# Recognition of a Dihydroorotate Dehydrogenase Surface by a Helical Minibinder

The target is annotated as a quinone-dependent dihydroorotate dehydrogenase from Eubacteriales, and the chain used here may be only one domain of it. Enzymes of this family catalyze a step in pyrimidine synthesis. The binder is a 75-residue minibinder built largely from three helices.

Target sequence: MEHINKKYYDGFEGEPEIQIIYRKGDDSQILVMWEGYFDQIMRLINPDESGWTGLSYYYNMYLGWYEESPWKIEDLQMALKQFESINSQKLCSEAKEILVSICDMINEAISNNYELFIARE

Starting binder sequence: GQSREELRREHILSRLERVARIPRVKSGGTASSAEVKRAFEAALDSAAREARRRGLLTAELERRAVEAREEMAAQ

Predicted complex (target, then binder):
Amino acid sequence: MEHINKKYYDGFEGEPEIQIIYRKGDDSQILVMWEGYFDQIMRLINPDESGWTGLSYYYNMYLGWYEESPWKIEDLQMALKQFESINSQKLCSEAKEILVSICDMINEAISNNYELFIARE
Amino acid sequence: GQSREELRREHILSRLERVARIPRVKSGGTASSAEVKRAFEAALDSAAREARRRGLLTAELERRAVEAREEMAAQ
């Protein structure tokens, strides 16, 4: 059973999309968004002194879901830390809602020992 | 909120900014110069496709690409 939320893709049909896929045993929860919203979020994750780390490494180096989709998020704790570091006041209202949803999905996956994937279409 | 047209315009601009950042921010200290160049070219190609899809920012994309390539060569 798939539970799909496409709210953040409405009006962008035919444009690139990002999916966050939470697999909960036999069920899946899928958050679909316009790639532009995902880019707004990801650009606010800052590099450290050694450069890009965690998800921002894969994003900025065009790796991970750019090469293999769907792509399993390897370190959910690091991903959560990176998303939580974002100053959401710099986001439009849709991107703020998306950020909250991503963090909720990561927290649930950690708590229940399930997996998250990023897909790009 | 913003109109979808405004969001799309901002998206193109942010992609140009992303292109400019790759030569200035080394990836975790482990990326080779070849990997950085590949990521840079992928970013330029992605920005060009988006600009062409919308008929926007082609001259700006070209100018930013020239600037980014000059920064890349200076490293």

Every structure and every outcome below was computed: a structure prediction model supplied the poses and the basis for ranking them, and no assay was run. Whether any of these designs binds in reality is unknown.

## The site

The target surface mixes aromatic and charged groups. W34, Y37, W52, Y57, Y59, M61 and Y62 offer broad nonpolar or aromatic faces, while E15, E35 and D39 supply negative charge and R43 and R120 positive charge. The loop from D10 to P16 also exposes backbone groups.

In the starting model, binder helix 1 lay across much of this surface. Its R4 and R8 hydrogen-bonded to the backbone of target D10 and G11, L7 sat against W34 and Y37, H11 met W34 and D39, and R15 formed salt bridges with E35 and D39. Binder helix 2 placed A39 on M61 and A42 and A43 on Y62. The loop between these helices approached S50 and W52.

Each step below mutated the working design, meaning the best-ranked design up to that point.

## Step 1: H11R/K26L

H11R/K26L was predicted to make binding weaker, so the starting design remained the working design. Binder H11, on helix 1, had rested against target W34, G36 and D39 and hydrogen-bonded to D39. Loop residue K26 had only grazed S50. The variant's pose was not predicted confidently, so its new contacts cannot be read. One inference is that the longer arginine fitted less well than histidine in a place already lined by W34, but the pair was not separated.

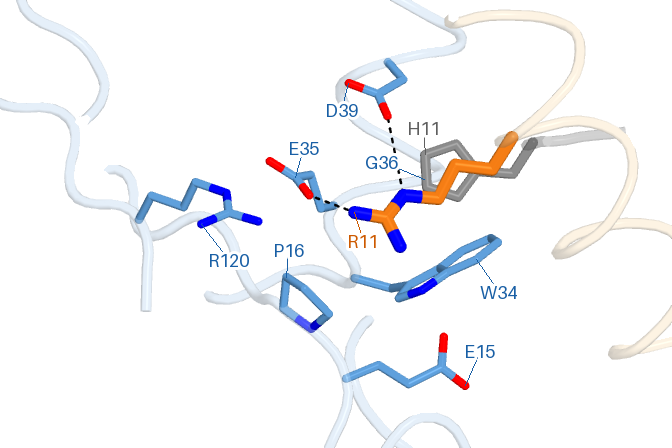
H11R on the binder, with the old side chain in gray, the new one in orange and target residues E15, P16, W34, E35, G36, D39 and R120 in blue. Each close-up shows one of several predicted models, with close polar atoms joined by dashes; the discussion ignores those that don't recur across predictions.

## Step 2: R15N/S27Q/F40L

Grafting R15N/S27Q/F40L onto the working design improved its predicted grip on the target, and the triple mutant became the new working design. On helix 1, R15 had formed salt bridges with target E35 and D39; N15 kept only a slight contact with D39. In the loop, S27 had touched nothing steadily, whereas Q27 lay against W52 and M61. Residue 40 had no steady target contact in either form. Binder S14 also gained contact with R43. The new glutamine contacts may have outweighed the lost salt bridges, though the three mutations cannot be credited separately.

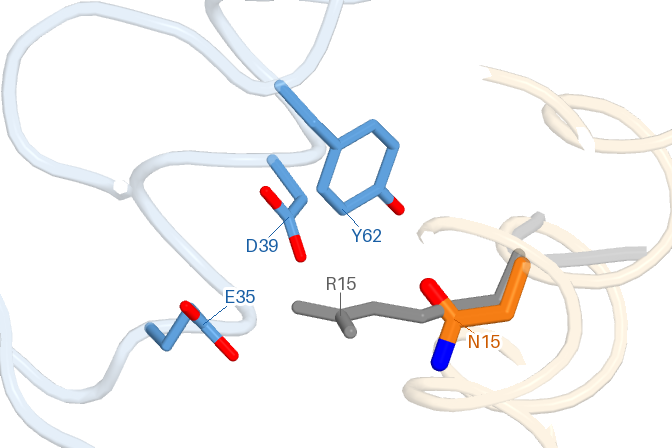
R15N on the binder, near target residues E35, D39 and Y62.

## Step 3: R4W/A39I

The R4W/A39I variant was predicted to engage the target far less strongly than the working design did, and it was not adopted. R4, near the start of helix 1, had hydrogen-bonded to the backbone of target D10 and covered G11 and F12. A39, on helix 2, had sat against M61. No reliable pose was available for the variant. Tryptophan lacks arginine's charge and much of its hydrogen-bonding capacity, which may have cost the contact with the D10 loop; the bulkier isoleucine could also have contributed.

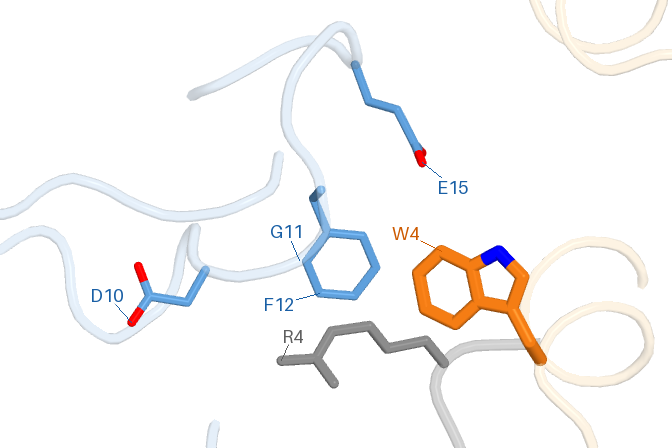
R4W laid onto the earlier design's pose, near target residues D10, G11, F12 and E15.

## Step 4: E35Q/A59P

With E35Q/A59P, binding was expected to decrease greatly relative to the working design, which therefore stood. Binder E35, at the start of helix 2, had only skimmed target M61, and A59, on helix 3, had no steady target contact. The variant's pose was again uncertain. These sparse contacts do not explain so large a loss. Proline constrains the backbone, so A59P may have disturbed the binder's own fold, but that remains a guess.

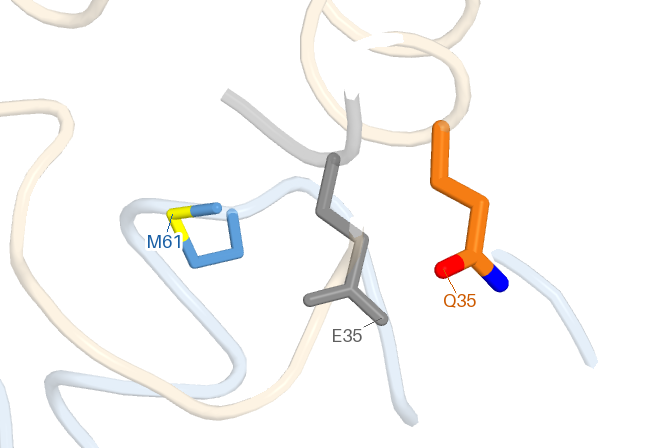
E35Q on the binder, near target residue M61.

## Step 5: Q27N/E35R

In summary, Q27N/E35R was a predicted setback, and the working design was retained. Q27 had lain against target W52 and M61; the shorter N27 met Y57 and M61 instead. Binder R35 gained contact with L63 and a salt bridge with target E68. H11 also gained a hydrogen bond to target E35. Against these gains, L7 lost Y37, S14 lost R43, and R18 lost its salt bridge with D39. The new charge pair evidently did not compensate in the prediction, perhaps because contacts along helix 1 were given up.

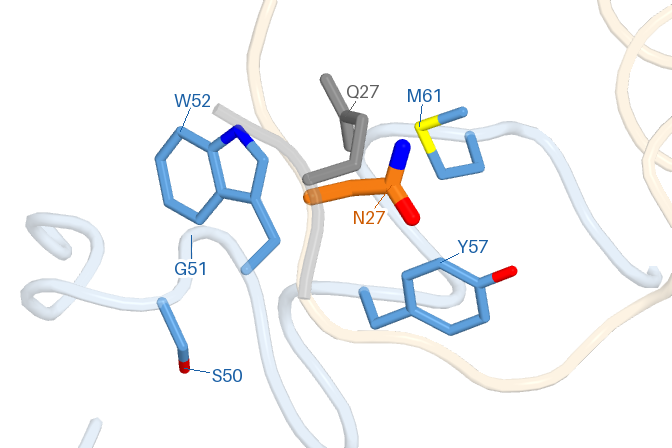
Q27N on the binder, near target residues S50, G51, W52, Y57 and M61.

## Step 6: V36L/R54S

V36L/R54S was predicted to make binding stronger and was carried forward. V36, on helix 2, had scarcely reached target M61, while the longer L36 made a firm contact with it. Farther along the helix, R54 had formed a salt bridge with E15; S54 had no steady contact, but neighboring R53 took up a salt bridge with E15. S14 lost its contact with R43. A larger nonpolar side chain against methionine is a plausible source of the gain, though R54S was present too.

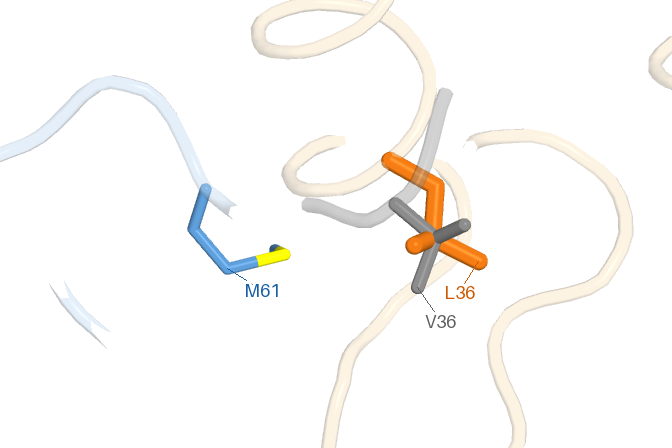
V36L on the binder, near target residue M61.

## Step 7: R4W/A42Y

Grafting R4W/A42Y onto the working design greatly loosened its predicted grip on the target, and the pair was dropped. W4 kept contact with target F12 but lost R4's hydrogen bond to the D10 backbone and its contact with G11. On helix 2, A42 had rested on Y62; Y42 touched Y62 and Y66 and hydrogen-bonded to R120. Meanwhile R8 lost its hydrogen bond to the G11 backbone and its contact with F12. The extra aromatic contacts did not offset the change, possibly because polar anchoring to the D10–F12 loop was lost.

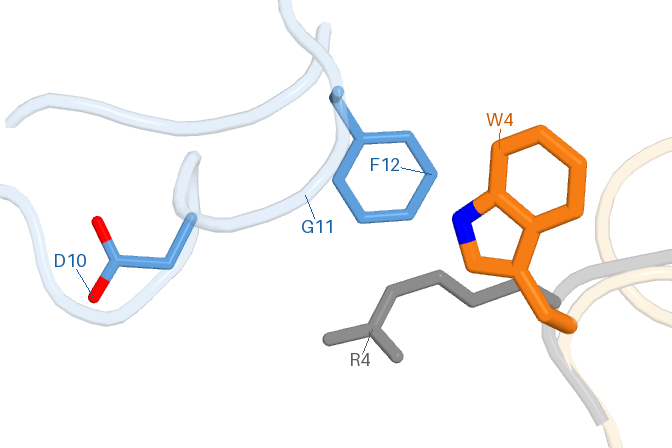
R4W on the binder, near target residues D10, G11 and F12.

## Step 8: R8F/G28N

The R8F/G28N variant was predicted to engage the target less strongly than the working design did, so it was set aside. R8, on helix 1, had hydrogen-bonded to the backbone of target G11, touched F12 and formed a salt bridge with E15. F8 still covered F12 and E15 and added W34, but it could form neither polar interaction. In the loop, N28 preserved the backbone hydrogen bond with S50 and added side-chain contact there. The loss of arginine's charge beside E15 is a likely, though not isolated, cause.

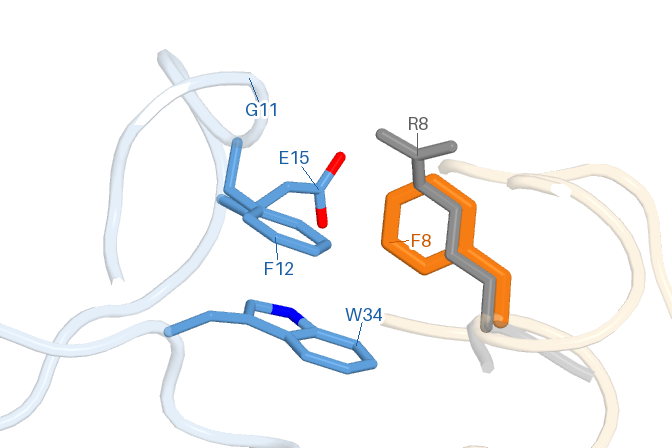
R8F on the binder, near target residues G11, F12, E15 and W34.

## Step 9: A43G/A48L

With A43G/A48L, binding was expected to increase relative to the working design, and the pair was adopted. On helix 2, A43 had rested on target Y62, whereas G43 scarcely reached it. Residue 48 had no steady target contact as alanine or as leucine. V19, on helix 1, gained contact with Y62, while R53 lost its salt bridge with E15. These mixed changes do not clearly explain the improvement. The smaller glycine may have let V19 approach Y62, but the contribution of each mutation is unknown.

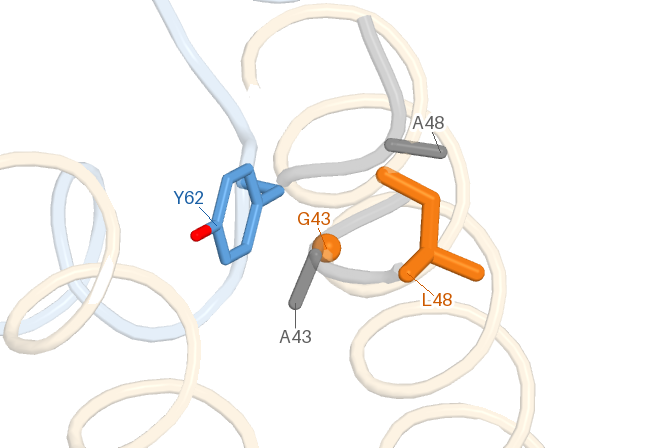
A43G and A48L on the binder, near target residue Y62.

## Step 10: R4Y/R38K

In summary, R4Y/R38K was a predicted setback, leaving the working design in place. Y4 kept contact with target F12 and gained a hydrogen bond to E15, but lost R4's bond to the D10 backbone. On helix 2, R38 had hydrogen-bonded to the backbone of M61 and covered L63; K38 exchanged both for a salt bridge with E67. R8 also lost its contacts with G11 and F12. The new polar contacts apparently substituted poorly for those of the two arginines.

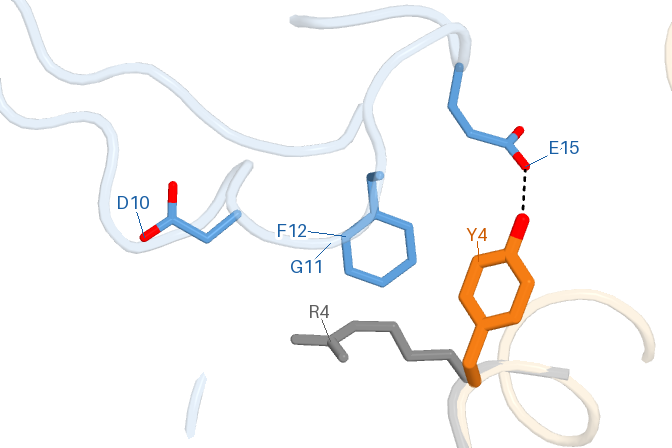
R4Y on the binder, near target residues D10, G11, F12 and E15.

## Step 11: L7F/E35M

L7F/E35M was predicted to make binding much weaker and was not kept. L7, on helix 1, had sat against target W34 and Y37. F7 retained W34 but exchanged Y37 for C92. Binder residue 35 grazed Y57 and M61 both before and after mutation. R8 gained W34, while R38 lost L63. The larger, rigid phenylalanine may have suited the space between the two aromatics less well than leucine, although E35M could also have mattered.

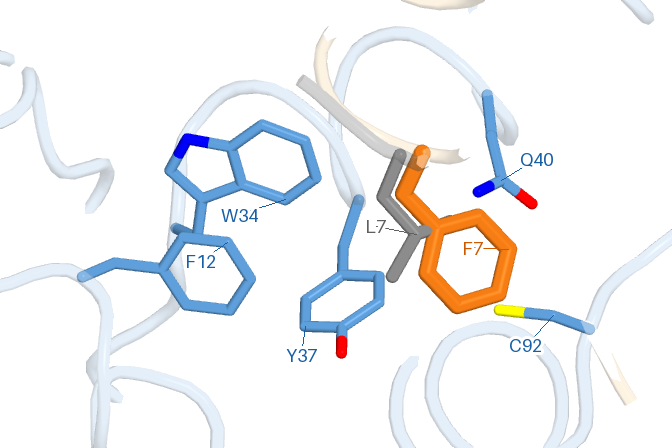
L7F on the binder, near target residues F12, W34, Y37, Q40 and C92.

## Step 12: R8I/S14T

Grafting R8I/S14T onto the working design loosened its predicted grip on the target, and the design reverted. I8 kept only its contact with target E15, without R8's salt bridge, its hydrogen bond to the G11 backbone or its contact with F12. S14, farther along helix 1, had hydrogen-bonded to R43; T14 still touched R43 but lacked that bond. An uncharged isoleucine beside glutamate is a poor chemical match, which may account for part of the loss.

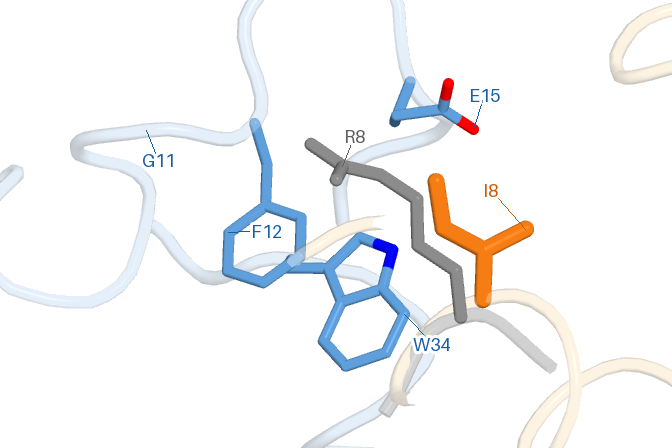
R8I on the binder, near target residues G11, F12, E15 and W34.

## Step 13: R8M/Q27E

The R8M/Q27E variant was predicted to engage the target far less strongly than the working design did, and it was rejected. M8 covered target F12, E15 and W34 but lost the charge and hydrogen bonding of R8. R4 shifted its hydrogen bond from the D10 backbone to that of G11 and formed a salt bridge with E15. In the loop, Q27 had rested against G51 and W52, while E27 had no steady contact. Losses at both positions may have contributed.

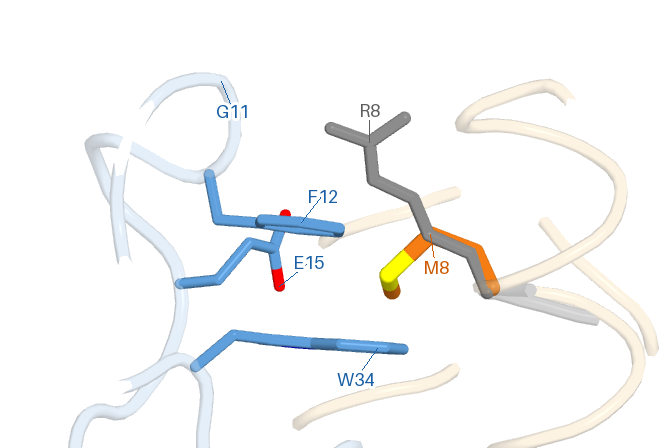
R8M on the binder, near target residues G11, F12, E15 and W34.

## Step 14: I22A/E71A/M72L

With I22A/E71A/M72L, binding was expected to decrease greatly relative to the working design, which was kept. I22, late in helix 1, had sat against target Y62; the smaller A22 met M61 instead. Helix 3 residues 71 and 72 had no steady target contact in either form. R38 lost the M61 backbone and L63, and A39 lost M61. Reduced nonpolar bulk at position 22 may have unsettled this region, but the helix 3 mutations cannot be excluded.

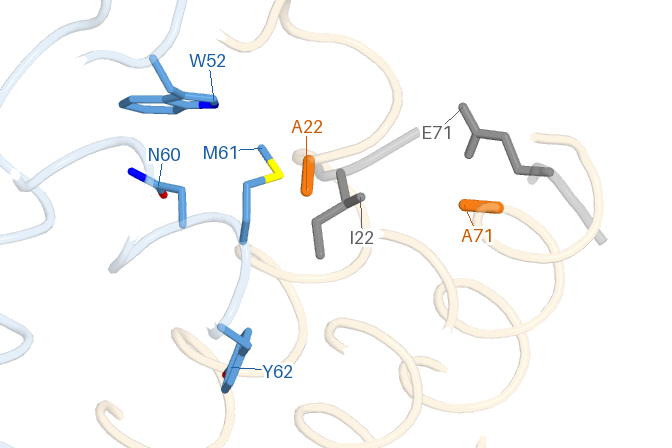
I22A and E71A on the binder, near target residues W52, N60, M61 and Y62.

## Step 15: T30I/E35Q/A51L

In summary, T30I/E35Q/A51L was a large predicted setback, and none of it was retained. Loop residue T30 had grazed target S50 and Y57; I30 had no steady contact. Binder residue 35 touched Y57 and M61 only lightly in both forms, and residue 51 contacted nothing steadily in either. R53 regained a salt bridge with E15, but V19 lost Y62 and R38 lost the M61 backbone and L63. The direct contacts do not explain the size of the drop.

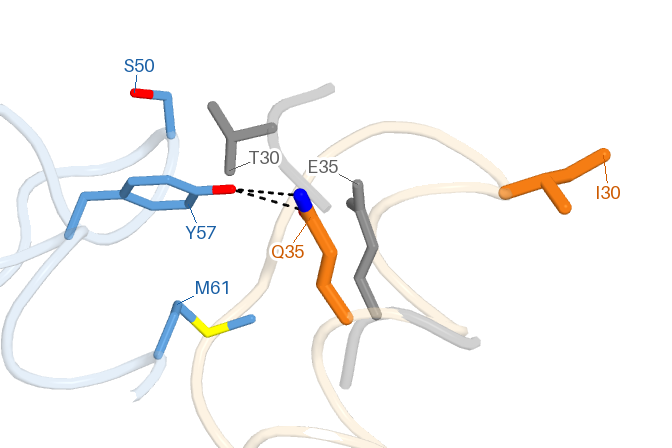
E35Q and T30I on the binder, near target residues S50, Y57 and M61.

## Step 16: R8H/S14E

R8H/S14E was predicted to make binding weaker, so the working design did not change. H8 hydrogen-bonded to target E15 and touched W34, but lost the salt bridge with E15, the G11 backbone bond and F12. E14 stayed against R43 without the hydrogen bond that S14 had made. Histidine is shorter than arginine and usually less charged, which may explain its weaker replacement of R8.

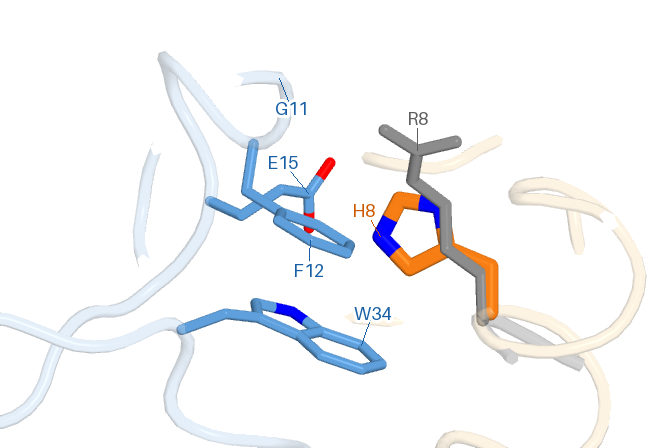
R8H on the binder, near target residues G11, F12, E15 and W34.

## Step 17: N15R/T30R

Grafting N15R/T30R onto the working design greatly loosened its predicted grip on the target, and both mutations were discarded. N15 had only brushed target D39 and Y62. R15 formed salt bridges with E35 and D39 but also placed positive charge near R120. In the loop, R30 gained contact with Y57, while V19 lost Y62. Repulsion from R120 may have offset the salt bridges, though T30R could also have contributed.

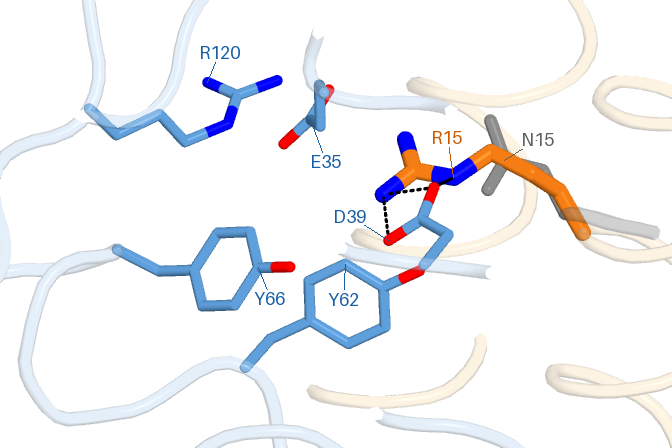
N15R on the binder, near target residues E35, D39, Y62, Y66 and R120.

## Step 18: R8W/A31Y

The R8W/A31Y variant was predicted to engage the target less strongly than the working design did, and it was not carried forward. W8 covered target E15 and W34 but lost R8's salt bridge, G11 backbone bond and contact with F12. In the loop, Y31 hydrogen-bonded to the backbone of W52 and reached Y57 and M61, where A31 had only grazed M61. Those loop gains did not rescue the variant, perhaps because an uncharged ring could not replace arginine beside E15.

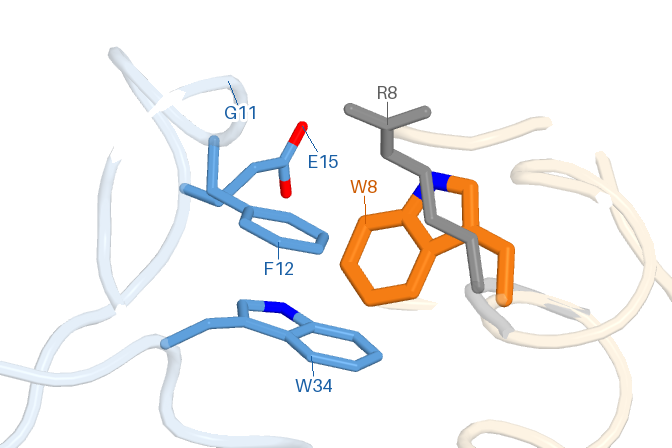
R8W on the binder, near target residues G11, F12, E15 and W34.

## Step 19: R8Y/A39I

With R8Y/A39I, binding was expected to decrease greatly relative to the working design, which was left as it was. Y8 covered target F12, E15 and W34 but lost the salt bridge with E15 and the hydrogen bond to the G11 backbone. On helix 2, I39 touched both M61 and Y62, while R38 lost its bond to the M61 backbone. Greater contact area did not bring a better prediction; the missing charge at position 8 is one plausible reason, with added bulk at 39 another.

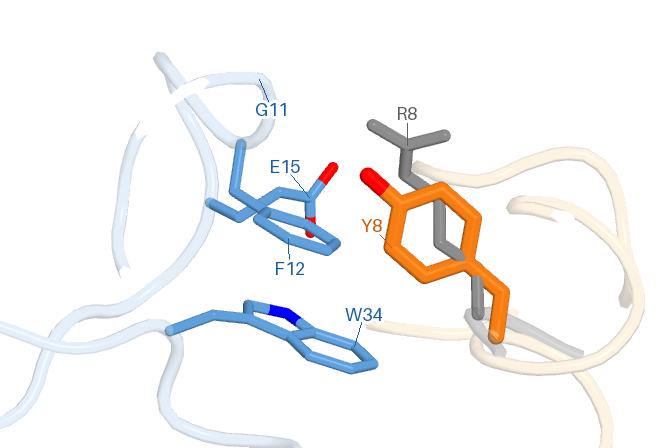
R8Y on the binder, near target residues G11, F12, E15 and W34.

## The final design

The best-ranked design was the one reached at step 9. It carried R15N, S27Q, F40L, V36L, R54S, A43G and A48L, and its predicted binding was far stronger than that of the starting design.

Final binder sequence: GQSREELRREHILSNLERVARIPRVKQGGTASSAELKRALEAGLDSALREARRSGLLTAELERRAVEAREEMAAQ

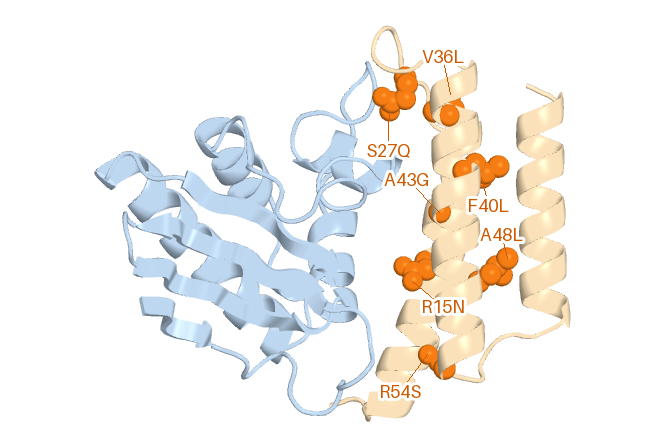
The whole final complex, with the target in pale blue, the binder in pale orange and side chains that differ from the start shown as orange spheres.

## What this target wants from a binder

The predictions favor arginines at binder positions 4 and 8, facing the target's D10–E15 loop. Position 4 reached the D10 backbone, and position 8 combined a G11 backbone bond with a salt bridge to E15. Aromatic replacements at 4, and aromatic, aliphatic or histidine replacements at 8, all ranked lower, even when they kept or gained contacts. Each was tested alongside another mutation, so the pattern is suggestive rather than isolated.

Nearby, the predictions favor leucine at 7 against W34 and Y37, histidine at 11 beside W34 and D39, and serine at 14 near R43. At position 15, asparagine was favored over arginine in both directions of exchange, a warning that salt bridges with E35 and D39 need not pay when R120 is close.

Around W52, M61 and Y62, the favored side chains are glutamine at 27, leucine at 36, isoleucine at 22 and arginine at 38. Alanine at 39 seems preferable to isoleucine, and alanine at 42 to tyrosine, though neither was tested alone. Glutamate at 35 also held its place against glutamine, arginine and methionine, for reasons its slight contacts do not reveal.

The broader lesson is to avoid trading a well-placed charged or polar group for contact area alone, or adding a salt bridge without regard to its neighbors. Mutations away from the interface also accompanied both gains and losses, so a binder's own fold deserves as much care as the surface it presents.